The target is an actinomycete PqqD family protein, possibly a single domain of it: MPGGSTPVRLHPDVSTTDTDDGTVLLNERTGRYWQLNNTGAHVLRELLDGHQPAAIATGLANRYGIDSQQAERDVSAVIERLRGSELVIS

The starting design is an 85-residue minibinder: SFIERIIEEFKERGLDDKAIEALEKIAEYAKENGLNLIVVEVDGDTIVLVMNARIGDKVYTFFLEFRADENGKLVLVKSEVEELQ

Computed backbone of the complex, before any changes:
Amino acid sequence: MPGGSTPVRLHPDVSTTDTDDGTVLLNERTGRYWQLNNTGAHVLRELLDGHQPAAIATGLANRYGIDSQQAERDVSAVIERLRGSELVIS
Amino acid sequence: SFIERIIEEFKERGLDDKAIEALEKIAEYAKENGLNLIVVEVDGDTIVLVMNARIGDKVYTFFLEFRADENGKLVLVKSEVEELQ
């Protein structure tokens, strides 16, 4: 593992817009975009801030009372969906 | 809510009956979960909705794929449910 923080970063072509109910990520070169609800937006923000997936899941469980297994799966799902897309680089 | 806004946007484009039924189930599960993950991915004419939801003591991933036709109407082309364990 990197020394605790090799952060996930937005691809240079991607912009984000926060909304009342989540976040939109747009790749301005390709027109591909994602809409995330507040849970997904929270996970993305934590990843961009350089937090580790396990720590993010713990925070979801503690802060929001989400079941620990669900929190880990939600974090993994965000990472999995971002993998292979042009929305983030690491 | 997020899912209600997404469903309204999809309805404005047009939906077949199966797409409507699938989205209504998604909305019901989203209301029951409260904090579930929902992701909508848009790539050209393909739209994918992914939702994690707890039902009982298990977590499921719901996957819906839509294709926009020449008129922009969304046709449900794939619907899957997988247990994540």

The site combines a target strand, Gly31 to Asn37, with a helical face bearing Gln70, Arg73, Asp74, Val78 and Arg81. Binder strand 1 pairs with the target strand through backbone hydrogen bonds, binder helix 1 lies against target Asp21 and Gln35, and binder strands 2 and 3 reach the helical face. All structures and binding effects described here are computed, not measured. Each variant is compared with the baseline, the best design up to that point.

## Variant 1: Leu37Pro + Asp43Asn

Both changes fall in binder strand 1, where Leu37 packs against target Asp74 and Val78, and Asp43 forms a salt bridge with target Arg32. The variant is expected to be a much weaker binder, and no reliable complex emerges. Proline may distort the pairing strand, while asparagine gives up a complementary charge.

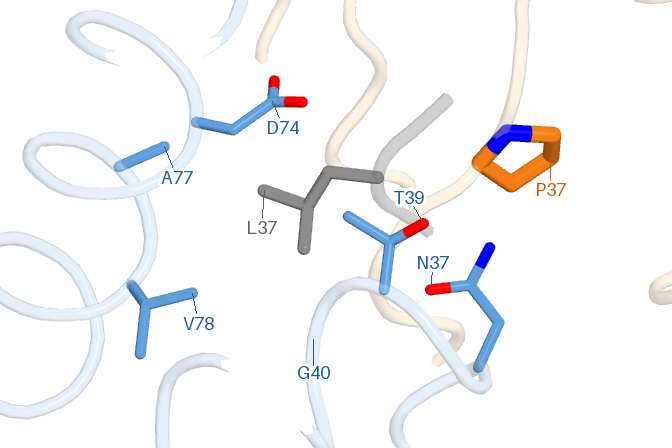
Leu37Pro, overlaid on the earlier pose near target Asp74 and Val78, with the old side chain gray, the new one orange and target residues blue. The close-ups each come from a single predicted structure, whose polar contacts are dashed; the text goes by what most predictions agree on, which may be fewer bonds.

## Variant 2: Glu41Lys + Asn52Val

Binder Glu41, in strand 1, rests on target Trp34 and pairs with target Arg81. Asn52, in binder strand 2, hydrogen-bonds to target Asp74. The predicted effect is strongly negative, leaving the binder's placement uncertain. Lysine probably clashes electrostatically with the arginine, and valine's side chain cannot hydrogen-bond.

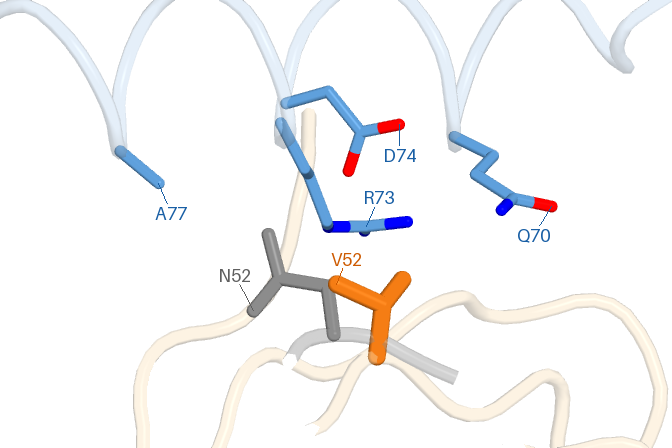
Asn52Val, superimposed on the earlier pose beside target Arg73 and Asp74.

## Variant 3: Val39Gln + Val59Ser

Val39 in binder strand 1 touches target Trp34 and Leu36, while Val59 in strand 3 meets target Gln70 and Arg73. Together the changes are expected to reduce affinity sharply, and the model finds no convincing arrangement. A polar amide may suit the hydrophobic tryptophan and leucine poorly, though either change could be responsible.

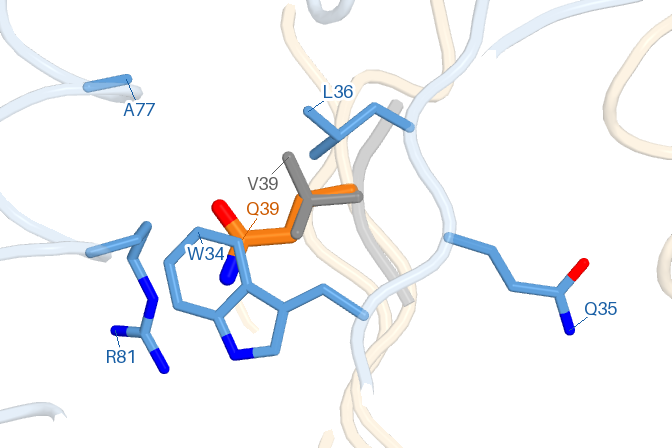
Val39Gln, overlaid on the earlier pose near target Trp34 and Leu36.

## Variant 4: Asn36Ser + Glu41Lys

The binder's loop residue Asn36 makes a backbone hydrogen bond to target Asn37, and Glu41 contacts target Trp34 and Arg81. This pair is computed to be highly unfavorable, with no dependable pose. Serine retains the backbone groups, so suspicion falls on the charge reversal shared with variant 2.

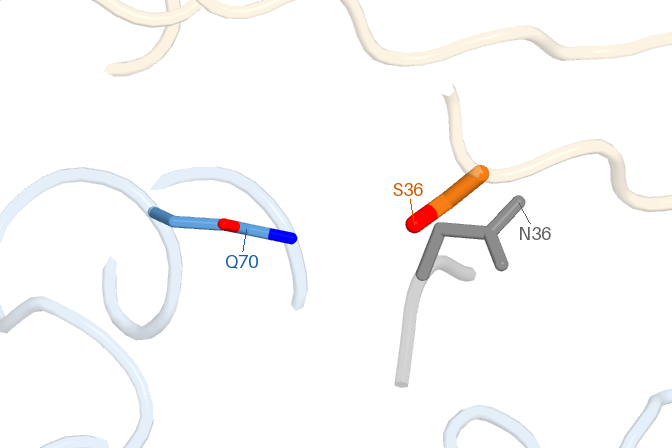
Asn36Ser, placed on the earlier pose with target Gln70.

## Variant 5: Ile38Thr + Asn52His

Ile38 of binder strand 1 packs against target Asn37 and hydrogen-bonds to it through the backbone. Binder Asn52 bonds to target Asp74. The variant is predicted to bind far more weakly, and its position is unresolved. Threonine offers less nonpolar surface, and histidine may not reproduce asparagine's bonding geometry.

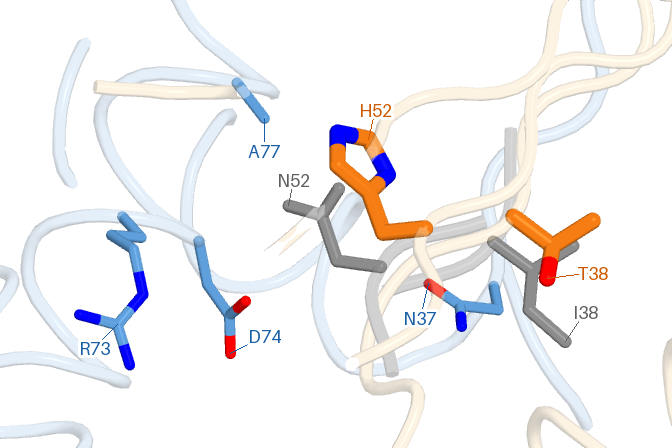
Ile38Thr + Asn52His, with target Asn37, Arg73 and Asp74.

## Variant 6: Leu35Tyr + Val81Arg

Neither Leu35, in the binder loop before strand 1, nor Val81, in strand 4, has a lasting target contact. The changes are expected to enhance affinity, and this variant becomes the baseline.

Tyr35 packs against target Leu60, Tyr64, Ile66 and Asp74, and hydrogen-bonds to the aspartate. Binder Arg81 stays clear of the target, so tyrosine is the likelier contributor, its ring suiting the hydrophobic patch and its hydroxyl the carboxylate. Binder Leu37 trades target Asp74 for Thr39 and Gly40, and binder Arg54 loses its salt bridge to target Asp67.

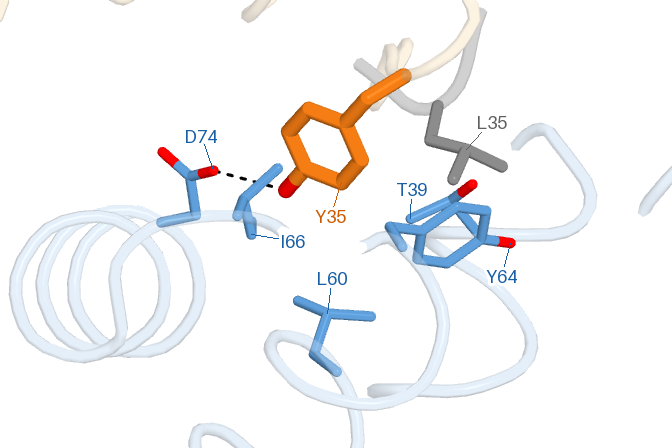
Leu35Tyr among target Leu60, Tyr64, Ile66 and Asp74.

## Variant 7: Leu37Ile + Glu41Arg

Binder Leu37 now sits against target Thr39, Gly40 and Val78, while Glu41 still meets target Trp34 and Arg81. A much weaker binder is expected. The pose shifts, Ile37 loses steady contact, and binder Arg41 forms a salt bridge with target Glu28. Repulsion from target Arg81 may drive this rearrangement.

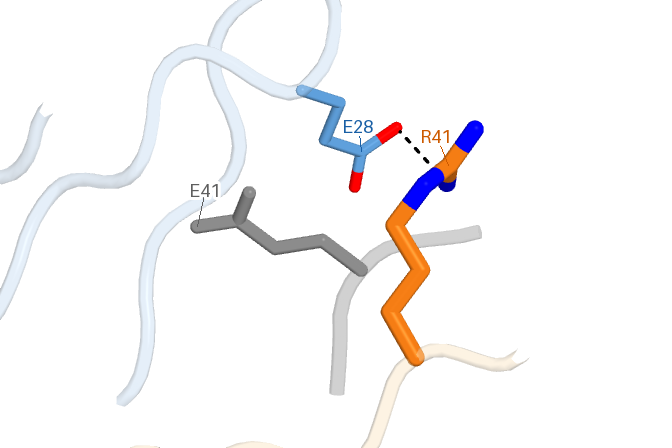
Glu41Arg near target Glu28, with the old binder overlaid on the new pose.

## Variant 8: Leu37Lys + Val42Asn

Binder Leu37 packs against target Thr39, Gly40 and Val78. Val42, further along strand 1, pairs with the backbone of target Tyr33 and packs against that residue. Affinity is predicted to fall steeply, and no credible complex forms. Both changes put polar groups into nonpolar contacts, and asparagine also favors strands less than valine does.

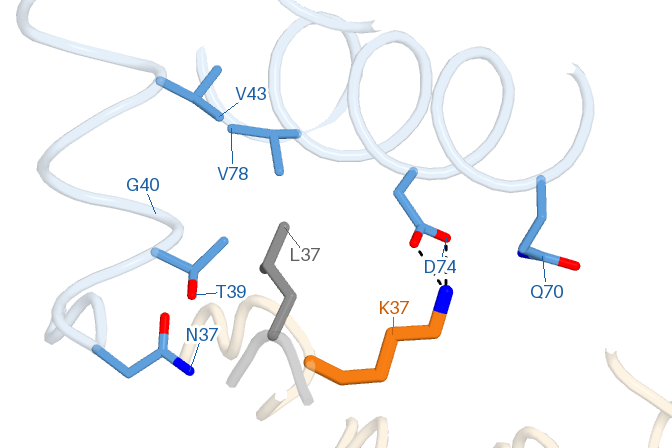
Leu37Lys near target Thr39, Gly40 and Val78.

## Variant 9: Gly34Asp + Glu41Asn

Gly34, in a binder loop, grazes target Tyr64, and binder Glu41 engages target Trp34 and Arg81. The predicted effect is large and negative. Asp34 still only brushes the tyrosine. Asn41 keeps the tryptophan contact without the salt bridge, and binder Glu9 loses a hydrogen bond to target Gln35. Removing the negative charge may be costly even without reversing it, although replacing glycine could also strain the loop.

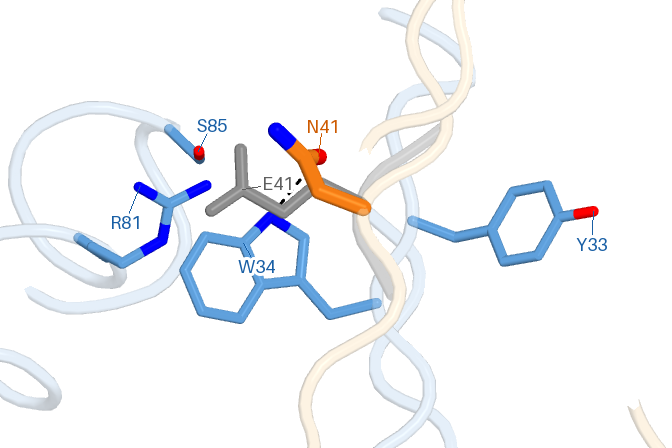
Glu41Asn beside target Trp34 and Arg81.

## Variant 10: Arg54Thr + Phe63Ala

Arg54 in binder strand 2 hydrogen-bonds to the backbone of target Gly65, and Phe63 in strand 3 lightly touches target Arg81. Predicted affinity is essentially unchanged, so the baseline stays. Neither shorter side chain holds a target contact, suggesting that the original interactions contribute little in this design.

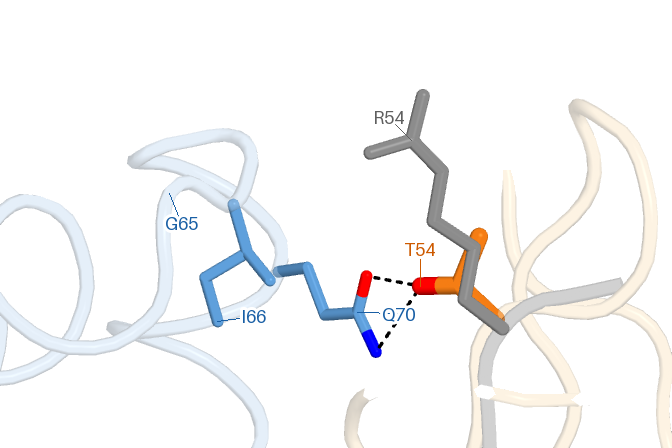
Arg54Thr near target Gly65, Ile66 and Gln70.

## Variant 11: Asn33Asp + Val59Ser

Binder Asn33 lies in a loop without persistent target contact, and Val59 rests on target Gln70. This variant is predicted to bind more tightly and is the new baseline.

Ser59 keeps the packing and adds a hydrogen bond to target Gln70, plausibly a better match for this polar surface. Asp33 makes no steady contact, while binder Glu41 gains a hydrogen bond to target Ser85. Serine's acceptability here points to Val39Gln as the problem in variant 3, although the baselines differ.

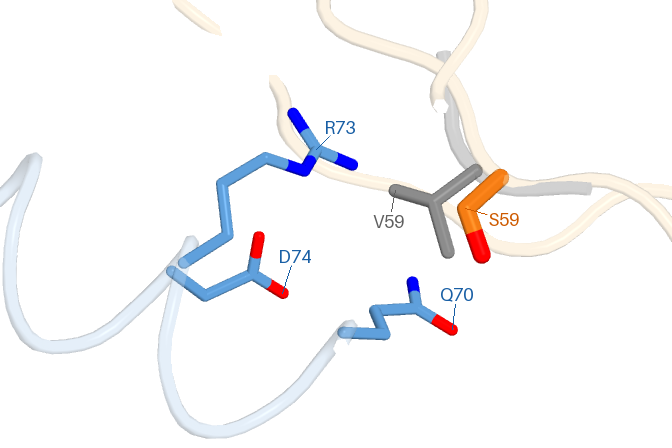
Val59Ser beside target Gln70, Arg73 and Asp74.

## Variant 12: Asn36Lys + Glu41Pro

Binder Asn36 hydrogen-bonds to target Asn37 and Thr39, and Glu41 contacts target Trp34, Arg81 and Ser85. The combination is computed to be very unfavorable and yields no trustworthy pose. Proline removes the carboxylate and probably disrupts the strand, while lysine's own effect cannot be separated.

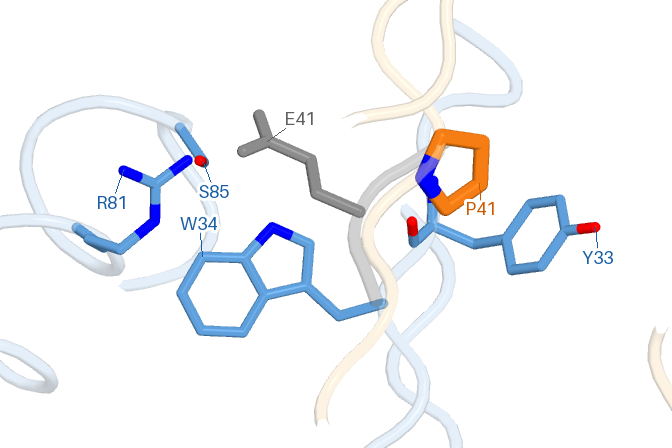
Glu41Pro, laid over the earlier pose near target Trp34, Arg81 and Ser85.

## Variant 13: Leu37Ile + Phe63Tyr

Binder Leu37 touches target Thr39, Gly40 and Val78, whereas Phe63 only skims target Arg81. The variant is expected to be a stronger binder, and both changes are carried forward.

Ile37 packs against target Thr39 and Val78, and Tyr63 against target Arg81. Binder Ser59 gains a hydrogen bond to target Asp74, though a few contacts lapse, including binder Val39 with target Trp34. Isoleucine's strand preference and tyrosine's fuller contact with the arginine may both help. The result also implicates Glu41Arg, rather than isoleucine, in variant 7.

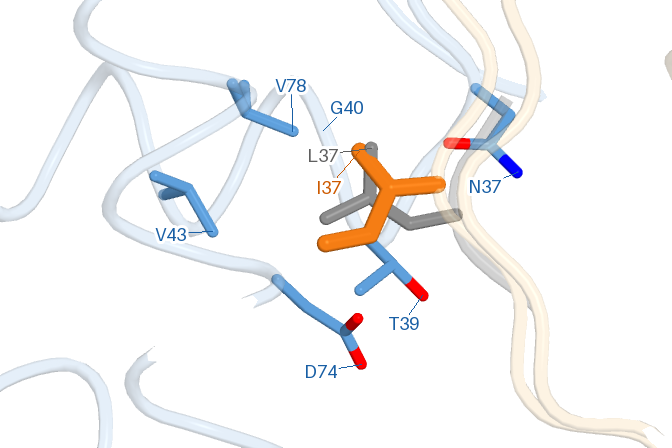
Leu37Ile near target Thr39, Gly40 and Val78.

## Variant 14: Tyr35Trp + Val50Ser

Binder Tyr35 packs against target Tyr64, Ile66 and Asp74, hydrogen-bonding to the last. Val50, in binder strand 2, leans on target Arg81. These changes are expected to reduce affinity.

Trp35 keeps those interactions and also reaches target Thr39 and Leu60, while Ser50 adds a hydrogen bond to target Arg81. The contacts do not explain the decline. Serine may weaken the binder's sheet, or the larger ring may fit less comfortably.

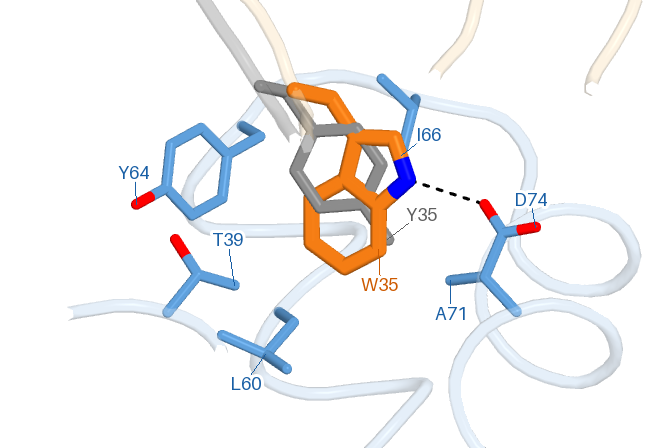
Tyr35Trp among target Thr39, Leu60, Tyr64, Ile66 and Asp74.

## Variant 15: Tyr35Met + Leu84Glu

Binder Tyr35 covers target Tyr64 and Ile66 and bonds to Asp74. Leu84, near the binder's C terminus, packs against target Arg73 and Ala77. The predicted effect is neutral, and the baseline is retained.

Met35 spreads across the same patch, adding target Thr39 and Leu60 but lacking the hydrogen bond. Glu84 has no stable contact. Binder Arg54 gains a salt bridge to target Asp74 and a hydrogen bond to Gln70, while approaching the like charge of Arg73. Gains and losses may cancel.

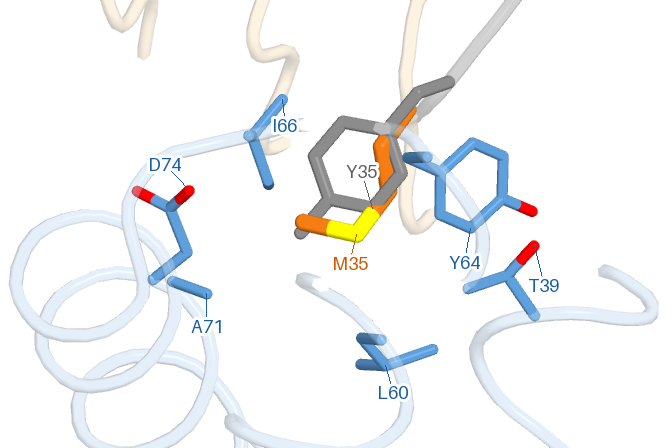
Tyr35Met with target Leu60, Tyr64, Ile66 and Asp74.

## Variant 16: Arg54Leu + Leu84Val

Binder Arg54 now packs against target Ile66, and Leu84 against target Arg73 and Ala77. The variant is predicted to bind more weakly and is set aside.

Leu54 scarcely reaches target Ile66, and Val84 retains only target Arg73, while binder Asn36 and Glu41 regain hydrogen bonds. Reduced packing is an incomplete explanation, since variants 10 and 15 each lose contact at one of these positions without a predicted penalty.

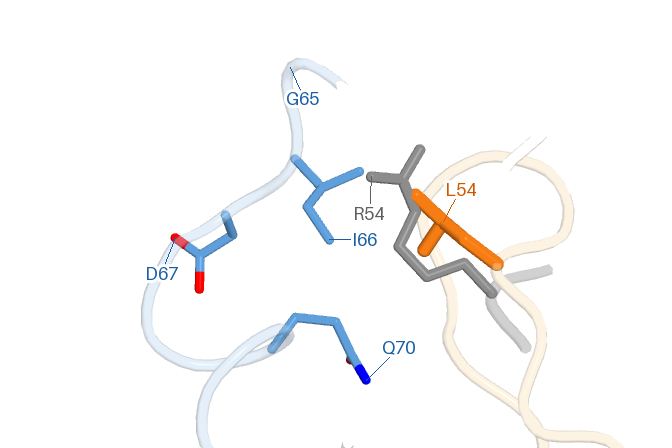
Arg54Leu near target Gly65, Ile66 and Gln70.

## What the predictions favor

The best design is variant 13, carrying Asn33Asp + Leu35Tyr + Leu37Ile + Val59Ser + Phe63Tyr + Val81Arg. It has a confidently modelled interface and is expected to bind much more tightly than the starting design.

Its sequence is: SFIERIIEEFKERGLDDKAIEALEKIAEYAKEDGYNIIVVEVDGDTIVLVMNARIGDKSYTFYLEFRADENGKLVLVKSEREELQ

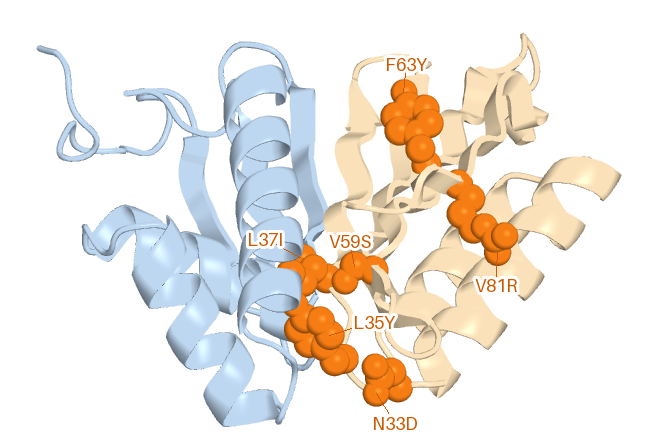
The final complex, with the target pale blue, the binder pale orange and changed side chains as orange spheres.

Because every variant combines changes, individual preferences remain inferences. The predictions favor an intact strand 1, with binder Ile38, Val40 and Val42 paired to target Asn37, Gln35 and Tyr33. Nonpolar side chains suit binder positions 37, 38, 39 and 42. Binder Glu41 and Asp43 supply negative charge, both pairing with target Arg32 in the final model, and every variant replacing Glu41 is predicted to bind far more weakly. Binder Phe2 and Arg5, never varied, add packing and a salt bridge at target Asp21.

Against the target's helical face, the predictions favor a sizeable hydrophobic side chain at binder position 35, with tyrosine also bonding to target Asp74. A small hydroxyl suits binder position 59, and tyrosine at 63 suits target Arg81. Binder Val50 and Asn52 are best retained. The changes to avoid are proline in strand 1, polar replacements for its nonpolar residues and loss of the negative charge at position 41.